Reworking a three-helix minibinder against an archaeal PUA domain protein

The target was a PUA domain-containing protein from a Thermoprotei archaeon, and the sequence shown may be only one domain of it. PUA domains are best known as RNA-binding modules. Every structure and outcome described here was computed, not measured: each mutant was judged on its predicted complex and on how favorable that interface looked.

Target sequence: MSKIQRHYLSKRDVKGLVEKASRLYPSLEDRLREKVRSVWELVKVKEINIYFVDGLPLLLEVEDRLIPSIHLAEAAPFPKVVVDMGAAPRILRGADVMAPGIRQVPDSMNPGDVVAIAEEKLGKVLAIGVALMSGREVMEVRRGKALKVLHRVGDEIWKLTR

Starting design, a 74-residue minibinder: SEEEENKKIVKEAEDILEVIKALLKFGKNVKNEEQIKVLEEQEEKLEKVKKEGNTEEARKVKKKLEALLASLKQ

Folding the sequences together gives this model.
């Protein structure tokens, strides 16, 4: 039976985590370094890890990937895929992102890259996903599943971070 | 054509409405009775516009829903 486990991270663990996250996501480095001396709490539920700093979720481990939270991806520079408003409701219901629903891709996006998924009207981040196609393929081919959604507004992780 | 324009505007409004509903249900924004009241009013107006085909009213509904969406984001 899964239980919610939580504990504070040691200074060494925080430093290692911030270094790892900064290597994976250079655009987040400055924001993460600001928090290296803060109190970090790890919350574990099932196979998901959520790293809280000052009561806010900053980093997650989902499907063996270290990714930013939606909060961090909005608060700091981070690559964004912009989806049209027709695609946004489907993503919020748990669908992956199909290429025709994408309006804009980051300047350089390759399969395996982690990106934020934002809606076109206000640029609000709705989800964090991983690219299955290059940005060039998305914009030229316009067909197939382009991103796998790892975390979205309203999912189980989101409910734990309220 | 007018009919095609109306269907497009109505679909865009419906998509915005669905995003607003999700953000109100799961969002961390402060909810208030005025925002919910506006949402319910525009949902009713949108249903009427779908039946009647009034493109001018469809544009007004869409515009109000866009404003409501903006009020939910910080």
């Amino acid at each position: 039976m899964s239980k919610i486990q939580r504990h504070y991270l040691s200074k060494r663990d925080v430093k290692g985590l911030v270094e790892k996250a900064s290597r994976l996501y250079p655009s987040l480095e400055d924001r993460l370094r600001e928090k290296v001396r803060s109190v970090w709490e790890l919350v574990k539920v099932k196979e998901i890890n959520i790293y809280f700093v000052d009561g806010l979720p900053l980093l997650l481990e989902v499907e063996d990937r270290l990714i930013p939270s939606i909060h961090l991806a909005e608060a700091a520079p981070f690559p964004k895929v912009v989806v049209d408003m027709g695609a946004a409701p489907r993503i919020l219901r748990g669908a992956d992102v199909m290429a025709p629903g994408i309006r804009q891709v980051p300047d350089s996006m390759n399969p395996g890259d982690v990106v934020a998924i934002a809606e076109e009207k206000l640029g609000k981040v709705l989800a964090i996903g991983v690219a299955l196609m290059s940005g060039r393929e998305v914009m030229e081919v316009r067909r197939g599943k382009a991103l796998k959604v790892l975390h979205r507004v309203g999912d189980e992780i989101w409910k734990l971070t309220r | 054509s007018e009919e095609e324009e109306n269907k497009k505007i109505v679909k865009e409004a419906e998509d915005i409405l669905e995003v607003i509903k999700a953000l109100l249900k799961f969002g961390k924004n402060v909810k208030n009775e005025e925002q919910i009241k506006v949402l319910e009013e525009q949902e009713e107006k949108l249903e009427k516009v779908k039946k009647e085909g009034n493109t001018e009213e469809a544009r007004k509904v869409k515009k109000k829903l866009e404003a409501l969406l903006a009020s939910l984001k910080q």

In its predicted complex, the starting design used one face of its first helix, the loop after it, and part of its third helix. On helix 1, binder Asp15 lay against target Met85 and Gly86, Glu18 touched target Pro89 and formed a salt bridge with target Arg93, Val19 sat among target Met85, Ala88, Pro89 and Leu92, and Ala22 rested on target Leu92. In the loop, binder Phe26 contacted target Gly154 while its backbone hydrogen-bonded to target Trp158, and Lys28 lay on Trp158 and hydrogen-bonded to the backbone of target Thr161. On helix 3, binder Leu69 and Ala70 covered target Leu122, and Glu66 formed a salt bridge with target Lys121. Binder Lys62 sat close to that same lysine, like charge facing like.

Scored first was the double mutant Asp15Pro, Phe26Val. Predicted verdict: a loss. Asp15 had lain against target Met85 and Gly86, and Phe26 had met Gly154 and Trp158, but the mutant's predicted complex was too uncertain to show what replaced those contacts. Proline tends to disrupt a helix, which may have mattered at position 15, though the pair cannot separate the two mutations. The starting design remained the working design.

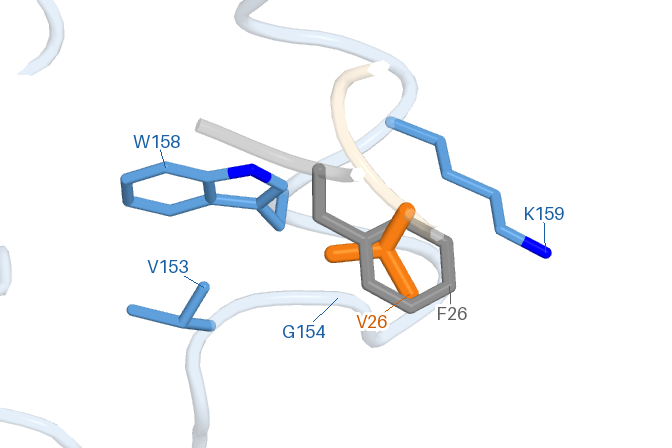
Phe26Val in close-up, with the old side chain in gray, the new one in orange, and target Val153, Gly154, Trp158 and Lys159 in blue. These views use one predicted model apiece and draw its polar contacts as dashes; the description keeps to bonds found in a majority of the models.

Here the single mutation Leu23Thr, near the end of helix 1, was examined. Predicted binding was diminished by it. Leu23 had made only a marginal contact with target Val153, and no dependable placement emerged for the threonine. Threonine is smaller and more polar than leucine, so a plausible inference is that it suited this nonpolar neighbor less well. The working design was unchanged.

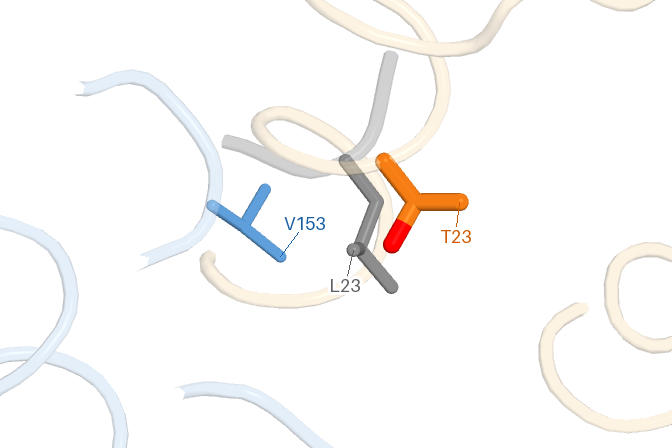
Leu23Thr in close-up, beside target Val153.

Phe26Met and Gly27Pro were introduced together in the loop after helix 1, and what followed was tighter predicted binding. Met26 now lay on target Trp158, in place of the Phe26 contact with Gly154 and the backbone hydrogen bond to Trp158. Pro27 touched target Trp158 and Arg162, where Gly27 had held no steady contact. The binder also shifted: Leu23 reached target Lys124, while Val19 lost Ala88 and Pro89, and Lys28 lost Trp158. More nonpolar surface against the tryptophan may have helped, but the two mutations were not separated. This mutant became the working design.

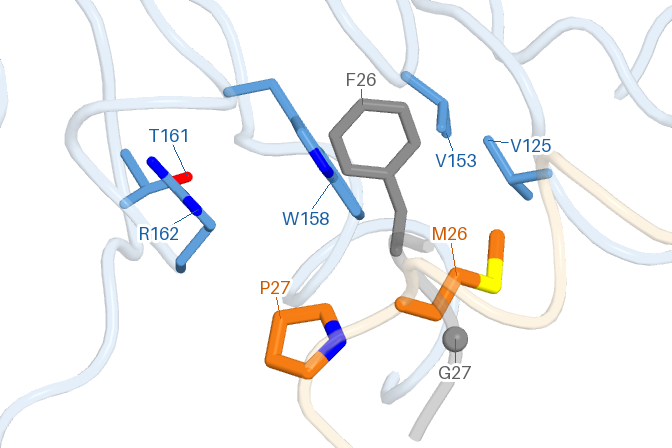
Phe26Met and Gly27Pro, with the old binder laid onto the new pose, near target Val125, Val153, Trp158, Thr161 and Arg162.

With Asp15Glu, Pro27Met, Leu69Lys and Ala70Leu in place, predicted binding fell a long way. In the working design, Asp15 rested on target Pro89, Pro27 on Trp158 and Arg162, and Leu69 on Lys121 and Leu122, while Ala70 had no steady contact. None of the four replacements could be placed with confidence. Leu69Lys put a positive charge where leucine had touched target Lys121, a likely source of repulsion, but four simultaneous mutations leave the cause open. The working design stood.

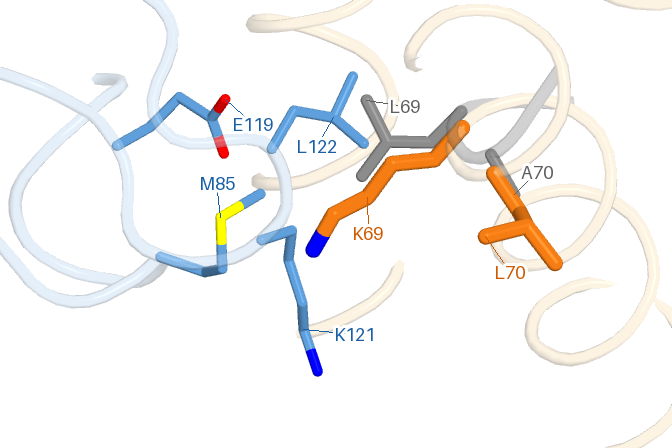
Leu69Lys and Ala70Leu, with the mutant laid onto the earlier design's pose, near target Met85, Glu119, Lys121 and Leu122.

Entry type: double mutant. Change: Ile16Phe, Leu23Val, both on helix 1. Predicted verdict: destabilizing for binding. Phe16 made fuller contact with target Met85 and Lys121 than Ile16, which had only grazed Met85. Val23, however, kept just a trace of the Leu23 contact with target Lys124, although Met26 picked up that lysine. The shorter valine may have cost more than the phenylalanine returned, but this is an inference from a pair. The mutant was not carried forward.

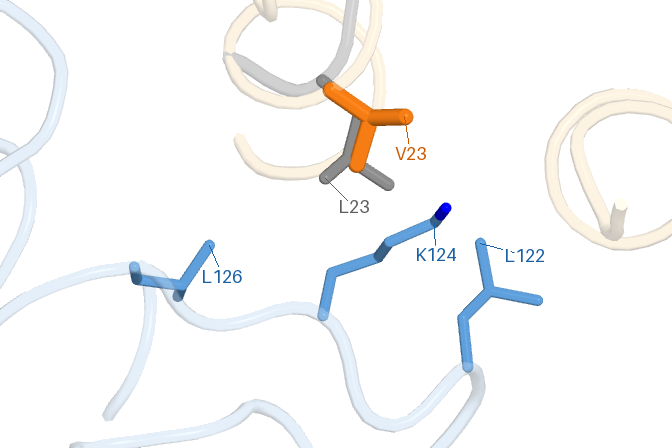
Leu23Val in close-up, near target Leu122, Lys124 and Leu126.

Scored next was Leu23Gln with Met26Leu. Predicted verdict: a large loss. Leu23 had covered part of target Lys124, and Met26 had lain on Trp158; in the mutant, neither new side chain had a trustworthy position. Glutamine is polar where leucine was nonpolar, which may have weakened the packing, yet the leucine at position 26 could have contributed too. The working design stayed as it was.

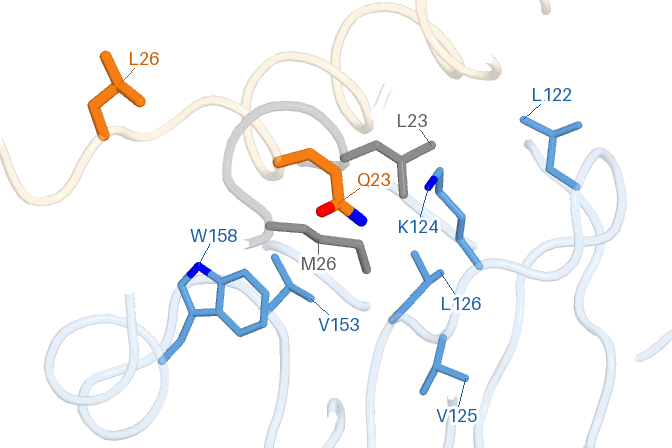
Leu23Gln and Met26Leu in close-up, near target Leu122, Lys124, Val125, Leu126, Val153 and Trp158.

Here Met26Ala was examined alone. Predicted binding was diminished by it. Met26 had lain on target Trp158, whereas Ala26 only brushed it. The binder moved and found other contacts: Val19 with target Leu92, Glu66 in a salt bridge with Lys121, and Ala70 with Leu122. These did not make up the difference, and the likeliest reason is simply that alanine is too small to cover the tryptophan. The working design kept Met26.

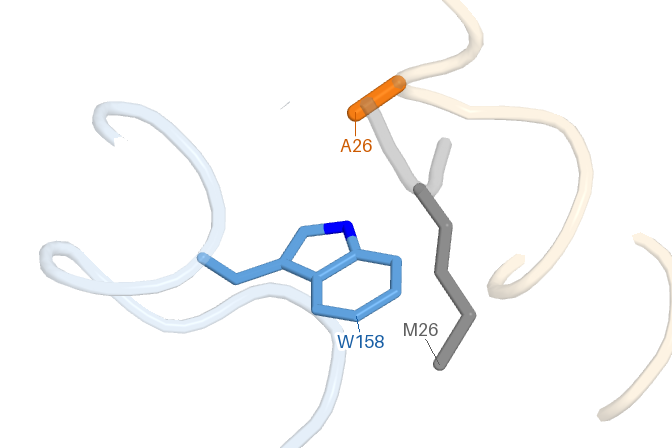
Met26Ala, with the old binder laid onto the new pose, beside target Trp158.

Asp15Ser and Glu18Trp were introduced together on helix 1, and what followed was much looser predicted binding. Asp15 had touched target Pro89, and Glu18 had touched Pro89 and Arg93 while forming a salt bridge with that arginine. The mutant's complex was not predicted reliably enough to show new contacts. Tryptophan carries no charge to pair with Arg93, which may explain part of the drop, with serine's share unknown. The working design was retained.

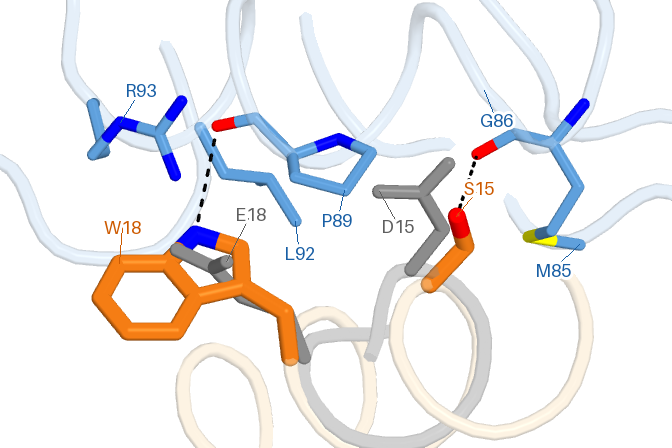
Glu18Trp and Asp15Ser in close-up, near target Met85, Gly86, Pro89, Leu92 and Arg93.

With Asp15Trp in place as the only mutation, predicted binding fell far below the working design. Asp15 had rested on target Pro89; the tryptophan had no settled position. Its bulk may have been too much for a spot that had held a small side chain. Asp15 was kept.

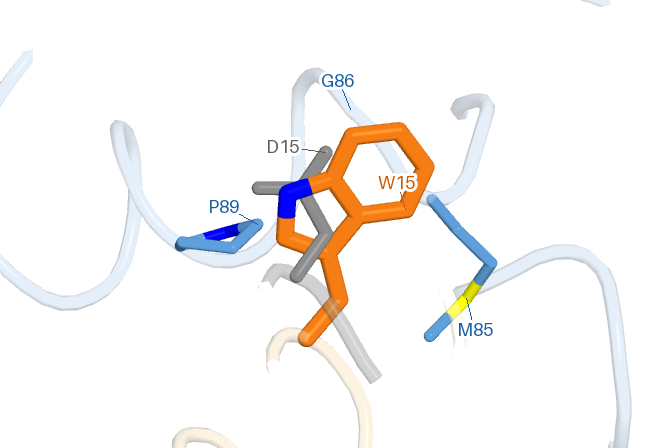
Asp15Trp in close-up, near target Met85, Gly86 and Pro89.

Entry type: single mutant. Change: Val19Ile, on helix 1. Predicted verdict: destabilizing for binding. Val19 had touched target Met85, while Ile19 touched Met85, Ala88, Pro89 and Leu92. The pose shifted, Glu66 gained a salt bridge with target Lys121, and Pro27 lost Trp158. On contacts alone this looks like an improvement, so they do not explain the result. The working design kept Val19.

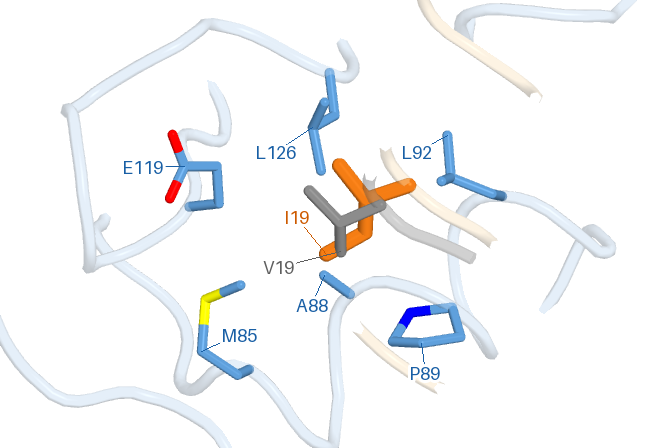
Val19Ile in close-up, near target Met85, Ala88, Pro89, Leu92, Glu119 and Leu126.

Scored next was Glu18Gln with Leu72Lys. Predicted verdict: a large loss. Glu18 had held target Pro89 and Arg93, with a salt bridge to the latter, and Leu72 on helix 3 had lightly touched Leu122 and Lys124. No clear arrangement was predicted for either replacement. Both mutations made the charge pattern less favorable, one by removing the partner of Arg93 and the other by setting a lysine near Lys124; their shares cannot be divided. The working design was unchanged.

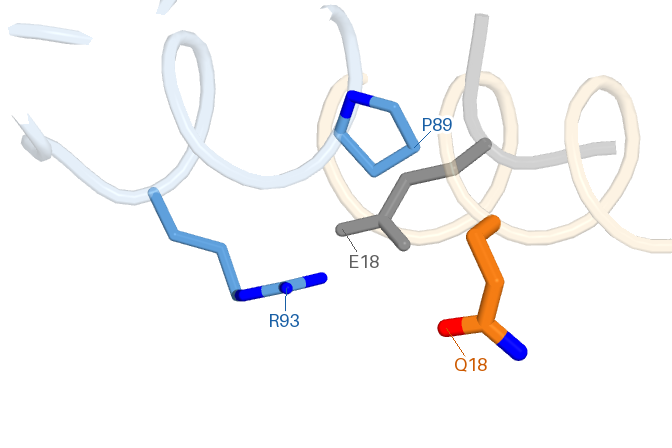
Glu18Gln in close-up, near target Pro89 and Arg93.

Here Ala22Ser and Leu69Arg were examined together. Predicted binding was greatly diminished by them. Ala22 had sat on target Leu92, and Leu69 on Lys121 and Leu122; the new side chains could not be located with any certainty. An arginine beside target Lys121 would probably be repelled, though the serine was not tested apart from it. Neither mutation was kept.

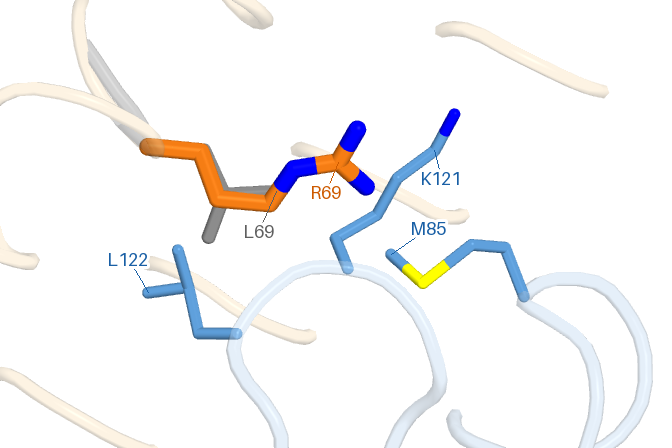
Leu69Arg, with the mutant laid onto the earlier design's pose, near target Met85, Lys121 and Leu122.

Glu18Ile and Leu72Glu were introduced together, and what followed was looser predicted binding. Ile18 still touched target Pro89 but lost Arg93 and its salt bridge. Glu72 made a backbone hydrogen bond to target Lys124. In the shifted pose, Ile16 gained Met85, Val19 exchanged Met85 for Leu92, Leu23 exchanged Lys124 for Val153, and Pro27 lost Trp158. The missing charge pair with Arg93 is a reasonable suspect, not a proven one. The working design remained in place.

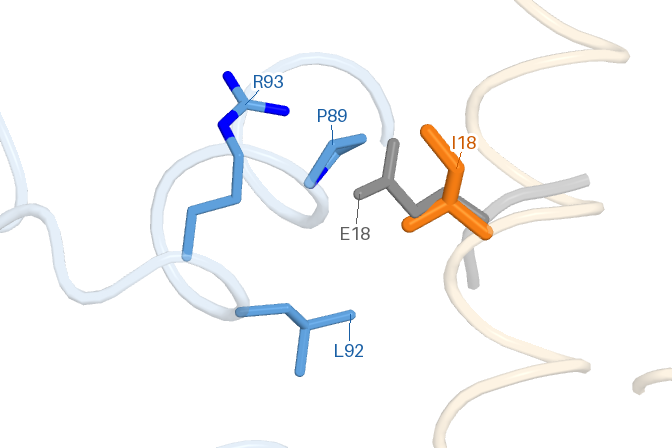
Glu18Ile in close-up, near target Pro89, Leu92 and Arg93.

With Ile16Ala and Glu18Ile in place, predicted binding fell sharply. Ile16 had only grazed target Met85, whereas Glu18 had engaged Pro89 and Arg93. The mutant's interface could not be read with confidence. Loss of the negative charge opposite Arg93 again fits, but the smaller alanine may also have played a part. The working design held.

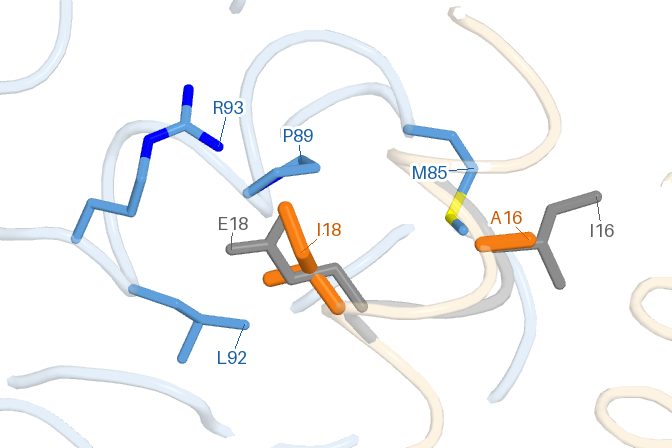
Glu18Ile and Ile16Ala in close-up, near target Met85, Pro89, Leu92 and Arg93.

Entry type: quadruple mutant. Change: Lys25Gln, Asn29Ile, Leu69Met, Lys73Arg. Predicted verdict: stabilizing for binding. Gln25 packed against and hydrogen-bonded to target Trp158, which Lys25 had scarcely reached. Ile29 made slight contact with Lys124. Met69 kept Lys121 and Leu122 and added Met85, while Arg73 kept Leu122 and added a side-chain hydrogen bond to the backbone of Lys121. Val19 gained Pro89, and Pro27 lost Trp158. The added contacts may account for the gain, but no single mutation can claim it. This mutant became the working design.

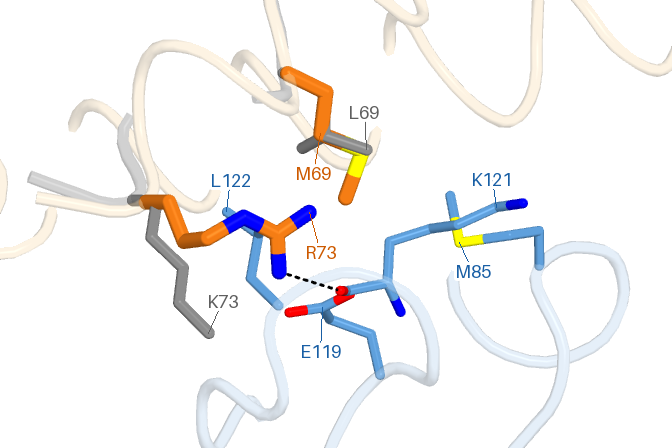
Leu69Met and Lys73Arg in close-up, near target Met85, Glu119, Lys121 and Leu122.

Scored next was Asp15Asn alone. Predicted verdict: a gain. Asn15 rested on target Pro89 just as Asp15 had, so the contacts do not explain the improvement. The mutation removed a negative charge at nearly constant size, but why that helped remains unclear. This mutant was carried forward as the working design.

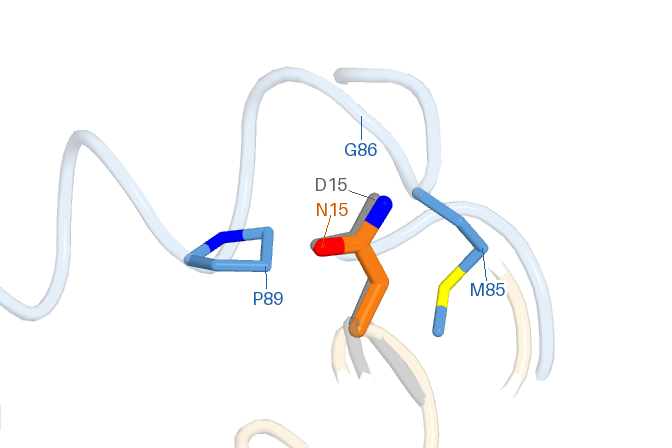
Asp15Asn in close-up, near target Met85, Gly86 and Pro89.

That last mutant was the best design overall, predicted to bind far better than the starting design, with a confidently modelled interface. It combined Asp15Asn, Lys25Gln, Phe26Met, Gly27Pro, Asn29Ile, Leu69Met and Lys73Arg.

Final design: SEEEENKKIVKEAENILEVIKALLQMPKIVKNEEQIKVLEEQEEKLEKVKKEGNTEEARKVKKKLEALMASLRQ

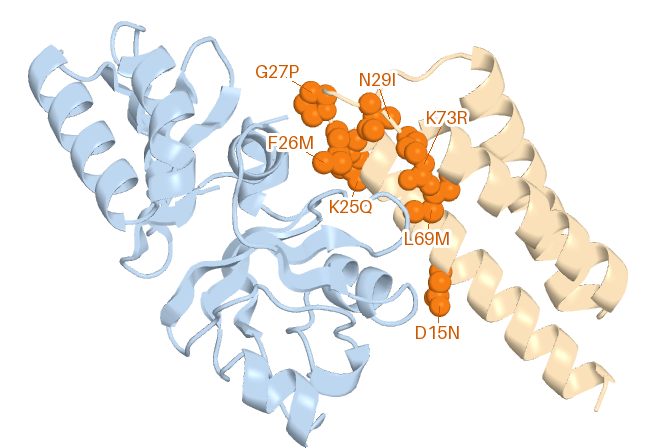
The whole final complex, with the target in pale blue, the binder in pale orange, and the side chains that differ from the starting design as orange spheres.

For this target, the predictions favor a binder whose helix 1 lies along target Met85, Pro89, Leu92 and Arg93. Position 18 appears to need a negative charge for Arg93: glutamine, isoleucine and tryptophan all came with losses, though always beside another mutation. Position 19 favored valine over isoleucine, and position 15 favored asparagine over aspartate, with tryptophan much worse. Alanine at position 22 suits Leu92, but serine was tried only alongside Leu69Arg.

Near Lys124, Val153 and Trp158, position 23 favored leucine; threonine alone lost, and valine and glutamine lost in pairs. Position 26 wants a side chain with reach: methionine clearly beat alanine, while its advantage over phenylalanine arrived together with Gly27Pro. In the final model Met26 contacted target Glu74, and Gln25 contacted Trp158 and Val153.

On helix 3, position 69 seems to want a long, nonpolar side chain over Met85, Lys121 and Leu122. Methionine came with a gain, lysine and arginine with large losses, all within combinations. Leucine at position 72 is worth keeping on similarly tentative grounds, and Arg73 offers a hydrogen bond to the backbone of Lys121. The main things to avoid are added positive charge facing Lys121 and Lys124, loss of the negative charge facing Arg93, and bulk at position 15. Contact counting alone is a poor guide, as Val19Ile showed.